# Fitting a minibinder to an aldolase surface

A phenylalanine sits in one of the target's helices, with tryptophans and glutamates close by. The target is 4-hydroxy-2-oxovalerate aldolase from Alphaproteobacteria, and the binder is a 64-residue minibinder. All structures and binding outcomes here are computed rather than measured.

Target sequence: MFRPNRLKRLLREKRPARGAWLFMGSPAVTEALAPLGFDALIIDHEHSPGGLETAIHQMRAMAGTGTTVLARLPDNHPAPVRHLLDAGAEGLLAANLESADAADRLVKATRYPPHGIRGAHYTVSRAAGWGAWSWEVAEFGEAETLTIGLIESIRGVDAIPEMAKVPGLDMLFIGPLDLSISAGVPGQYEAPSFKAVLEAAERRILEAGLALGGTTLPGQTADTLFDRGYGFVTLGADVTFLRRGAGLALGQTG

Starting binder: RRRLTREELEEMERERPPVRTEDDYHALINRLNAEFKARGPISDEARDARLDFFMAIKRELLAR

Backbone model:
């Protein structure tokens, strides 16, 4: 349950990391994917079905693997932050981060007083092995928590330099669909205006010294993104893997 | 002032007394925390080594 954050170490070591999204809210699908060797899997709590109990079953399905447990928050209120961390999430993604104030609120929600506002629960929480790892969580838990902001709007791209000044923000992850919508070219990833915005976001994150995360677009591989300076790249989602596999079995090409 | 390296922490680890009980574990924690305080802040690498060291001991205790 409590363990060193493998993804956070990979990022510090500048070693490429691969992940995927879990949109289907399915512990069975998570159990099937967990042994494949992803560095991290992201349980989506913003748009996907399932609540905290479902997420705990997904976390159990990843237990004993080298896969880091990430969760995307339903919102940035402190209660979902502590619930997911106490359940066993090793890192959190906040959707649509657009200011230093929002980044600071996110970080403070992950940390115990005096460093933040998170109430301590490590004497009895699942993340602390129901108390068996209480000291380890109290001593190391804040440093082992990975804090990620999603950049998916023009305002978010503009705010990157100020967000980078917030201590404890580890990564900015670019969400290309919503960024393209914000840029006025929904889903048009080859549009020159989108490419310019994407390149500006990439440059600003890297110049700020933050880890850069993102997802492969059509025609890209993880390696092409790593060559651009990405540290963490998602390769797809549970639902897209399932549909692609079934499509191939039916003789479809895509 | 000087950050402790991973190598320095690993040397301290090799000289540890046996840990057989939770009381032994807490005594070790208290001793090493006092040594960290006397030596100043530690590097990220040393913090990782410290975590790995305590996790290994704790896993052995829990397996008993």
């Amino acid at each position: 349950m409590f363990r060193p954050n493998r993804l956070k170490r990979l990022l510090r070591e500048k070693r490429p990391a691969r992940g995927a999204w879990l949109f289907m809210g399915s512990p069975a699908v998570t159990e099937a994917l967990a042994p494949l060797g992803f560095d991290a899997l992201i349980i989506d709590h913003e748009h996907s079905p399932g609540g905290l109990e479902t997420a705990i079953h997904q976390m159990r399905a990843m237990a004993g693997t080298g896969t880091t447990v990430l969760a995307r928050l339903p919102d940035n209120h402190p209660a979902p932050v502590r619930h997911l961390l106490d359940a066993g999430a090793e890192g959190l993604l906040a959707a649509n981060l657009e200011s230093a104030d929002a980044a600071d609120r996110l970080v403070k929600a992950t940390r115990y007083p005096p460093h933040g506002i998170r109430g301590a629960h490590y004497t009895v929480s699942r993340a602390a092995g129901w108390g068996a790892w209480s000291w380890e969580v109290a001593e190391f838990g804040e440093a082992e928590t990975l804090t990620i902001g999603l950049i998916e709007s023009i305002r978010g791209v503009d705010a990157i330099p100020e967000m980078a000044k917030v201590p404890g923000l580890d990564m900015l992850f670019i969400g290309p669909l919503d960024l393209s919508i914000s840029a006025g070219v929904p889903g048009q990833y080859e549009a020159p205006s989108f490419k310019a915005v994407l390149e500006a976001a990439e440059r600003r994150i890297l110049e700020a010294g933050l880890a850069l995360g993102g997802t492969t677009l059509p025609g890209q591989t993880a390696d092409t993104l790593f060559d651009r300076g990405y540290g963490f790249v998602t390769l797809g989602a549970d639902v897209t893997f399932l549909r692609r596999g079934a499509g191939l079995a039916l003789g479809q090409t895509g | 002032r000087r950050r402790l390296t991973r190598e320095e922490l690993e040397e301290m680890e090799r000289e540890r007394p046996p840990v057989r009980t939770e009381d032994d574990y807490h005594a070790l924690i208290n001793r090493l925390n006092a040594e960290f305080k006397a030596r100043g802040p530690i590097s990220d690498e040393a913090r990782d080594a410290r975590l790995d060291f305590f996790m290994a001991i704790k896993r052995e205790l829990l397996a008993r």

That phenylalanine is target F140. The site also includes the target's N-terminal loop (F2, R3, P4) and its arginines R9 and R12. The starting binder meets this surface mainly through helix 3, with help from helix 2. Each design is compared with its parent, the best design so far.

## The ends of helix 3

Problem 1. If the parent acquires D48A and L62D, which way does predicted binding move?

Solution. Downward, most likely, so the parent stays. In the parent, binder D48 forms salt bridges with target R9 and R12, while binder L62 rests against target A132 and W133. The variant cannot be placed reliably. Removing a paired charge and putting a carboxylate beside nonpolar residues could both cost something.

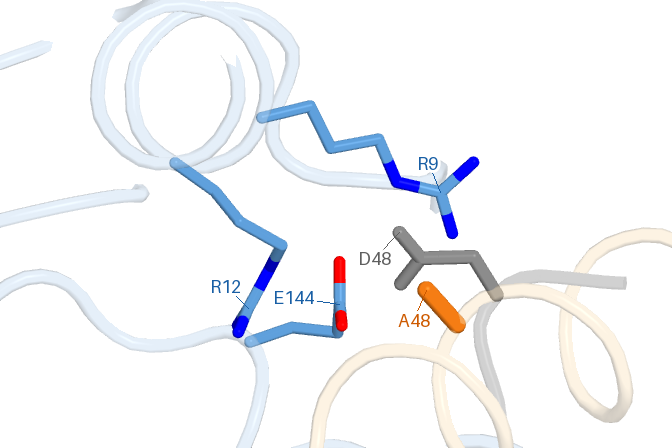
D48A near target R9, R12 and E144, with the old side chain gray, the new one orange and target residues blue. Only one of the repeated predictions is pictured each time, with dashes for its possible hydrogen bonds; some don't hold up in repeat predictions, and the text doesn't count them.

## The aromatic patch and the scaffold behind it

Problem 2. How does I29F compare with the parent in predicted binding?

Solution. It probably outperforms the parent, and it is carried forward. Binder I29, in helix 2, touches only target W135, whereas F29 also reaches E136, E139 and F140. A broad, rigid ring plausibly fits this surface better. Elsewhere, binder N30 now meets W135, and binder N33 and K37 engage E139, the lysine through a salt bridge. Binder M55 loses touch with target E136, as does L62 with W133.

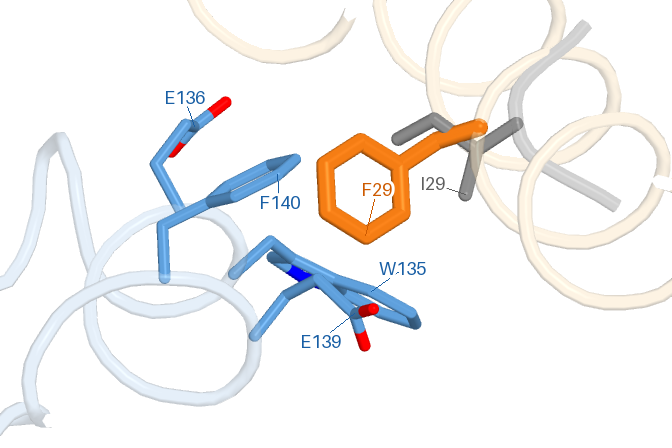
I29F with target W135, E136, E139 and F140.

Problem 3. Is the design with P17A and I42L expected to hold the target more tightly?

Solution. Seemingly yes, and it becomes the parent. Binder position 17 lies in helix 1 and position 42 in a loop, and neither has a lasting target contact before or after. Binder L62 regains target W133, but the contacts do not really explain the gain. An effect on the binder's own fold is possible, since alanine generally suits a helix better than proline.

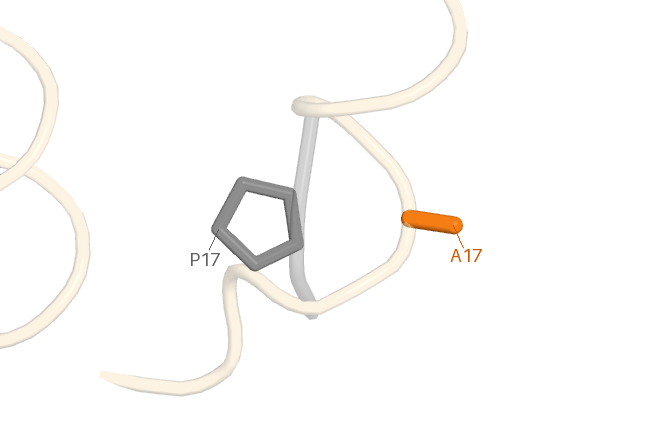
P17A, with the old binder laid onto the new pose and no target residue near enough to draw.

Problem 4. Would L51E be predicted to mature affinity?

Solution. No, it sharply erodes predicted affinity and is dropped. Binder L51, in helix 3, nestles among target F2, P4, F140 and E144. Glutamate gains a salt bridge to target R9, but gives up F2 and P4 and brings a negative charge close to E144. This largely nonpolar spot appears to suit an uncharged, hydrophobic side chain.

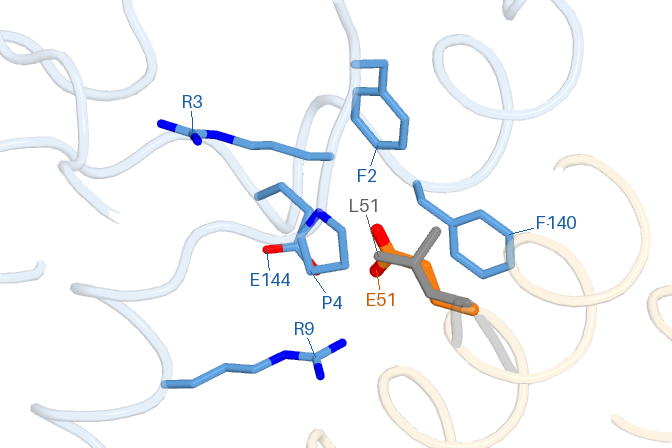
L51E among target F2, R3, P4, R9, F140 and E144.

Problem 5. Suppose the parent takes on F29M and N33Y: where does modelled binding go?

Solution. Most likely far downward, and the parent is retained. In binder helix 2, M29 keeps target W135 and E136 but loses E139 and F140. Y33 lies against E139, as asparagine does. The salt bridge from binder K37 to E139 disappears, and binder M55 leaves target R3 and P4. Losing the ring at 29 may hurt, as may added bulk at 33.

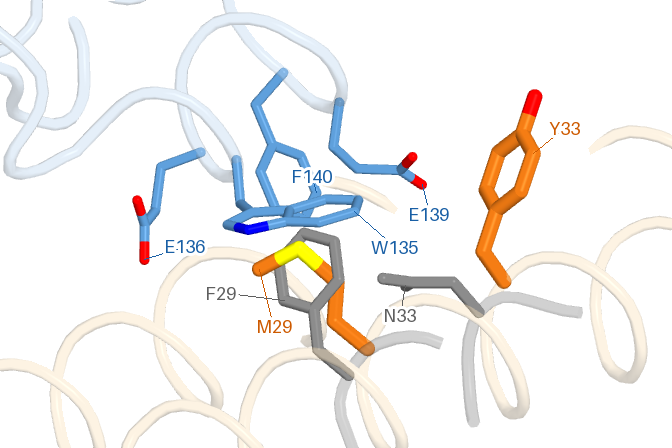
F29M and N33Y with target W135, E136, E139 and F140.

## The length of helix 3

Problem 6. How do R47V, M55F, K58Y and L62V together affect predicted binding?

Solution. The design probably falls far short of the parent and is set aside. In the parent, binder R47 lies against target F140 and A143, while M55, K58 and L62 surround target W133. K58 also forms a salt bridge with target E136 and hydrogen-bonds to the A132 backbone. Tyrosine cannot supply that charge, but without a dependable model of the complex, no single mutation can be blamed.

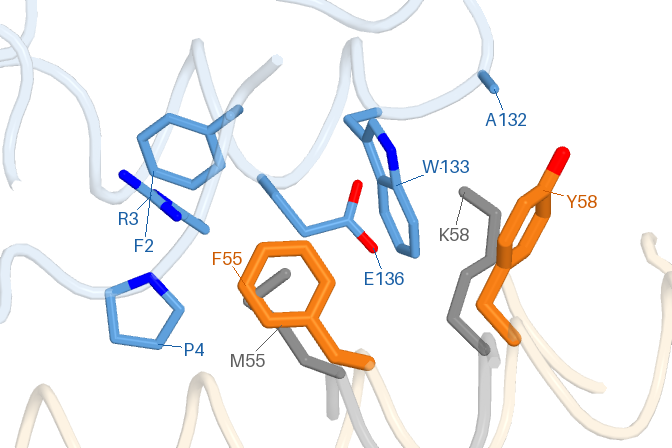
M55F and K58Y with target F2, R3, P4, A132, W133 and E136.

Problem 7. Does the design with F29M, D44A, R50M and R59A grip more tightly in the model?

Solution. Seemingly not; its predicted grip loosens, and the parent stands. Binder M29 retains only target W135. M50 merely grazes target F140 and lacks arginine's salt bridge to E139. Binder A59 gives up target W133, A44 still touches target R12, and M55 loses target R3. Thinner coverage of the aromatic residues and the missing charge pair are plausible causes.

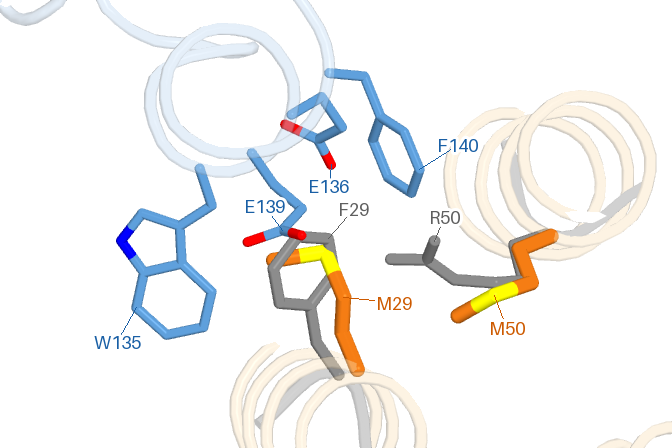
F29M and R50M with target W135, E136, E139 and F140.

## The charged rim

Problem 8. Would N33L, K37Y, D48A and K58R be expected to mature affinity?

Solution. No, computed affinity drops steeply, and none is kept. Binder A48 preserves a backbone hydrogen bond with target R9 but loses the salt bridges to R9 and R12. Binder Y37 offers target E139 a hydrogen bond in place of a salt bridge, and binder R50 loses its own bridge to E139. L33 and R58 keep their predecessors' contacts, which makes the lost charge pairs the likelier explanation.

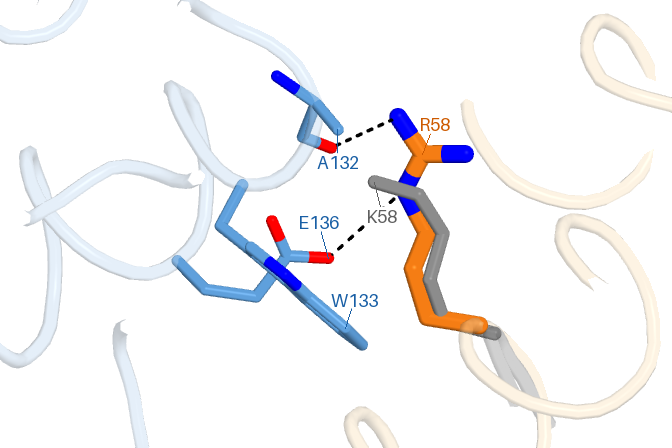
K58R with target A132, W133 and E136.

Problem 9. If the parent acquires A17P, F29M, R47N and R50E, in which direction does predicted binding shift?

Solution. Steeply downward, most likely, leaving the parent in place. No trustworthy bound arrangement emerges, so the new contacts are unknown. In the parent, binder F29, R47 and R50 all touch target F140, and R50 pairs with target E139. Glutamate at 50 could turn that attraction into repulsion, while proline at 17, away from the target, might disturb helix 1.

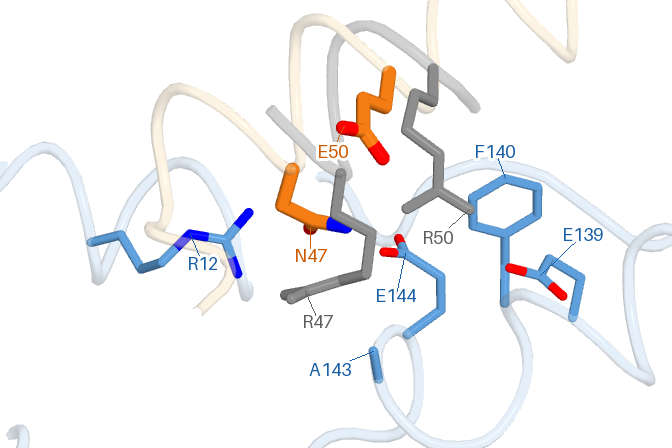
R47N and R50E, with the variant laid onto the parent's pose, near target R12, E139, F140, A143 and E144.

Problem 10. How does the design with Y25L, N33L and K37R fare against the parent?

Solution. It is predicted to underperform by a wide margin and is discarded. Binder Y25 hydrogen-bonds to target E136, whereas L25 makes no persistent contact. Binder L33 only brushes target E139, and R37 loses lysine's salt bridge despite keeping its charge. Binder F29 retains only target W135, binder E22 approaches the like-charged E136, and binder F54 picks up W135 and E136. Together these changes suggest that helix 2 shifts when its polar contacts go.

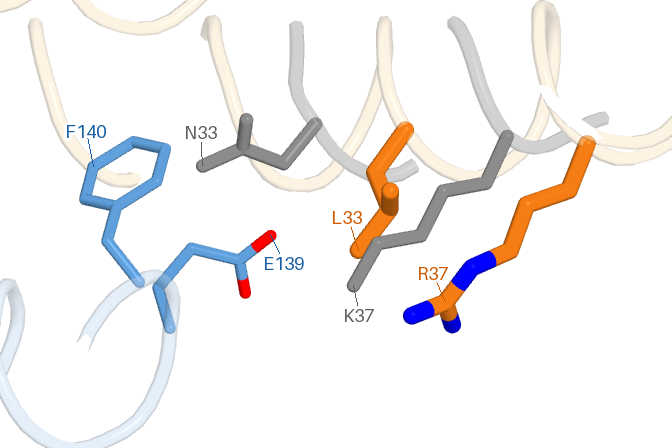
N33L and K37R with target E139 and F140.

## Around F140 and the N-terminal loop

Problem 11. Is the design with N30A, A49E and F54Y predicted to hold on more tightly?

Solution. Seemingly yes, and all three mutations pass into the new parent. In helix 3, binder Y54 leans on target F140 just as phenylalanine does, and position 49 stays free of steady target contact. In helix 2, A30 has a fainter contact with target W135 than asparagine has. Binder R59 also loses target W133. These contacts leave the improvement unexplained.

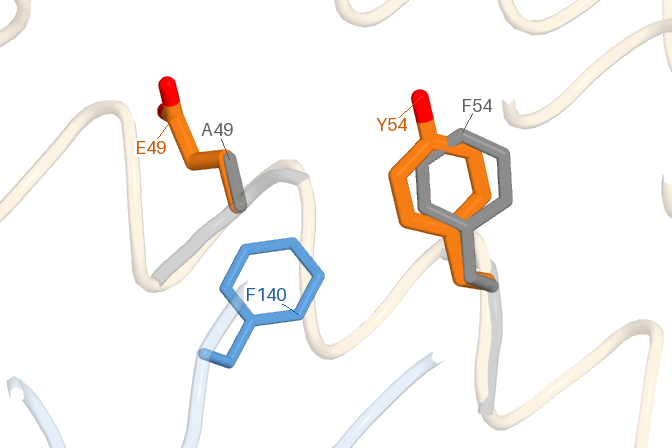
F54Y and A49E with target F140.

Problem 12. Would E13R, P18K, E22L and M55F count as affinity-maturing in the model?

Solution. Yes, predicted affinity rises, and this design becomes the parent. Of these binder positions, only 55 steadily touches the target: phenylalanine keeps methionine's contacts with target R3, P4 and W133 but loses F2. A ring may sit well against proline and tryptophan. However, the mutations in helices 1 and 2 also make the binder more positive, which could suit a glutamate-rich site, so the credit cannot be assigned.

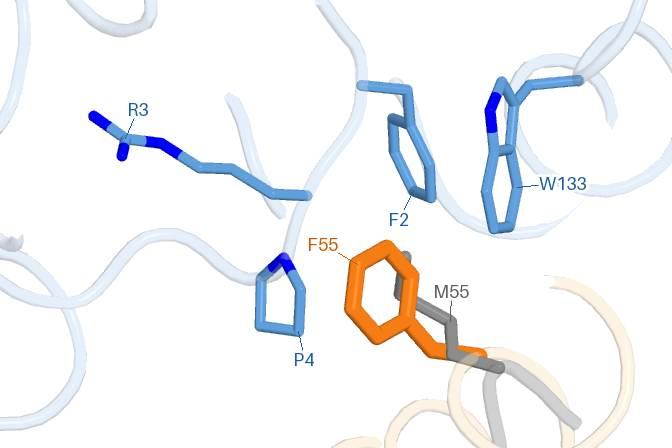
M55F with target F2, R3, P4 and W133.

Problem 13. With E11R, H26R, D48N and L51R added to the parent, which way does computed binding move?

Solution. Far downward, most likely, so the parent remains. Binder N48 loses aspartate's salt bridges and only skims target R12. Binder R51 pairs with target E144, but leaves F2 and sits near the positive R12. Binder D44 and D52 also let go of R12 and R9, respectively, and Y25 and F55 alter their contacts. Binder R26 still touches target W135, and R11 stays off the interface. Lost pairing with the target's arginines and a charge at 51 are the likely costs.

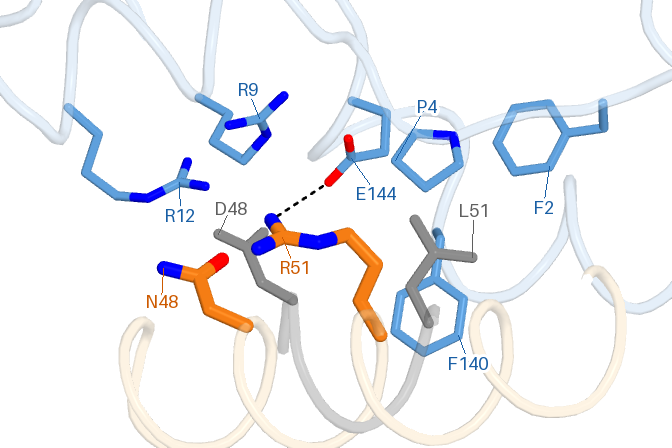
L51R and D48N with target F2, P4, R9, R12, F140 and E144.

## Beside the tryptophans

Problem 14. How does F29M alone affect predicted binding?

Solution. It probably underperforms the parent, so F29 stays. Binder M29 touches the same target residues as phenylalanine: W135, E136, E139 and F140. The contact partners therefore do not explain the loss. A flexible chain presumably fills this space less snugly than a flat ring, and pays more to be held still.

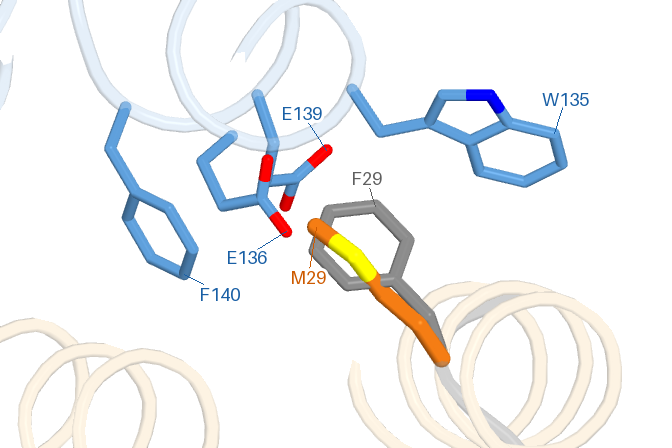
F29M with target W135, E136, E139 and F140.

Problem 15. Is the K58I design expected to grip the target more firmly?

Solution. Seemingly not; its predicted grip loosens greatly, and K58 is kept. Binder I58, in helix 3, touches target F2 and W133, but loses lysine's salt bridge to E136 and its hydrogen bond to the A132 backbone. Binder L22, Y25 and H26 move onto W133, while H26 leaves target W135, F29 leaves F140 and D44 leaves R12. The added packing apparently cannot replace the lysine's polar anchoring.

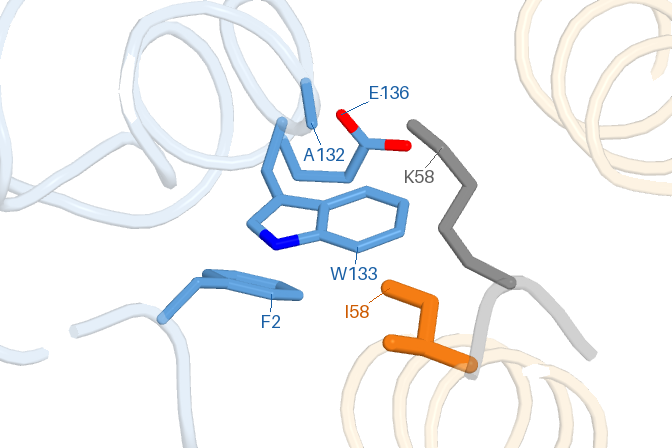
K58I with target F2, A132, W133 and E136.

## The whole interface

Design 12 is the best overall and is predicted to bind far better than the start. It carries E13R, P17A, P18K, E22L, I29F, N30A, I42L, A49E, F54Y and M55F.

Final binder: RRRLTREELEEMRRERAKVRTLDDYHALFARLNAEFKARGPLSDEARDERLDFYFAIKRELLAR

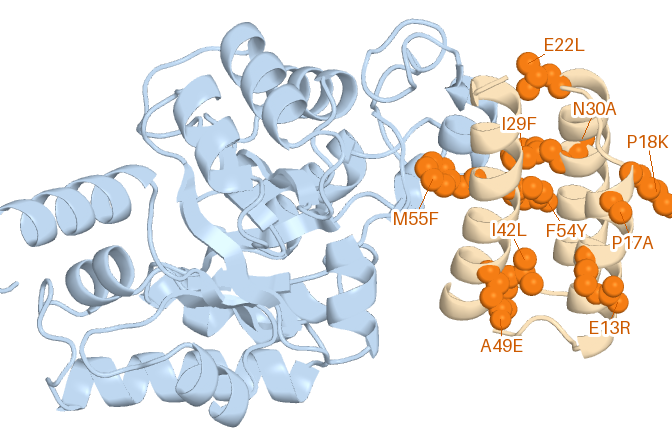
The final complex, with the target pale blue, the binder pale orange and side chains that differ from the start as orange spheres.

Single mutations give the clearest guidance on what this target wants. The predictions favor phenylalanine over isoleucine or methionine at binder position 29, against target W135 and F140. They favor a hydrophobic leucine at 51, among target F2, P4 and F140, and a positive hydrogen-bond donor such as lysine at 58, reaching target E136 and the A132 backbone.

Grouped mutations give more tentative guidance. The favored designs have binder D48 facing target R9 and R12, Y25 bonding to target E136, and N33, K37 and R50 around target E139. Aromatic residues at binder positions 54 and 55 are accommodated, though their separate value is untested.

The predictions argue against putting a charge at 51, removing the ring at 29, or trading the rim's salt bridges for neutral side chains. They favor a close-fitting nonpolar center bordered by charges that complement the target's.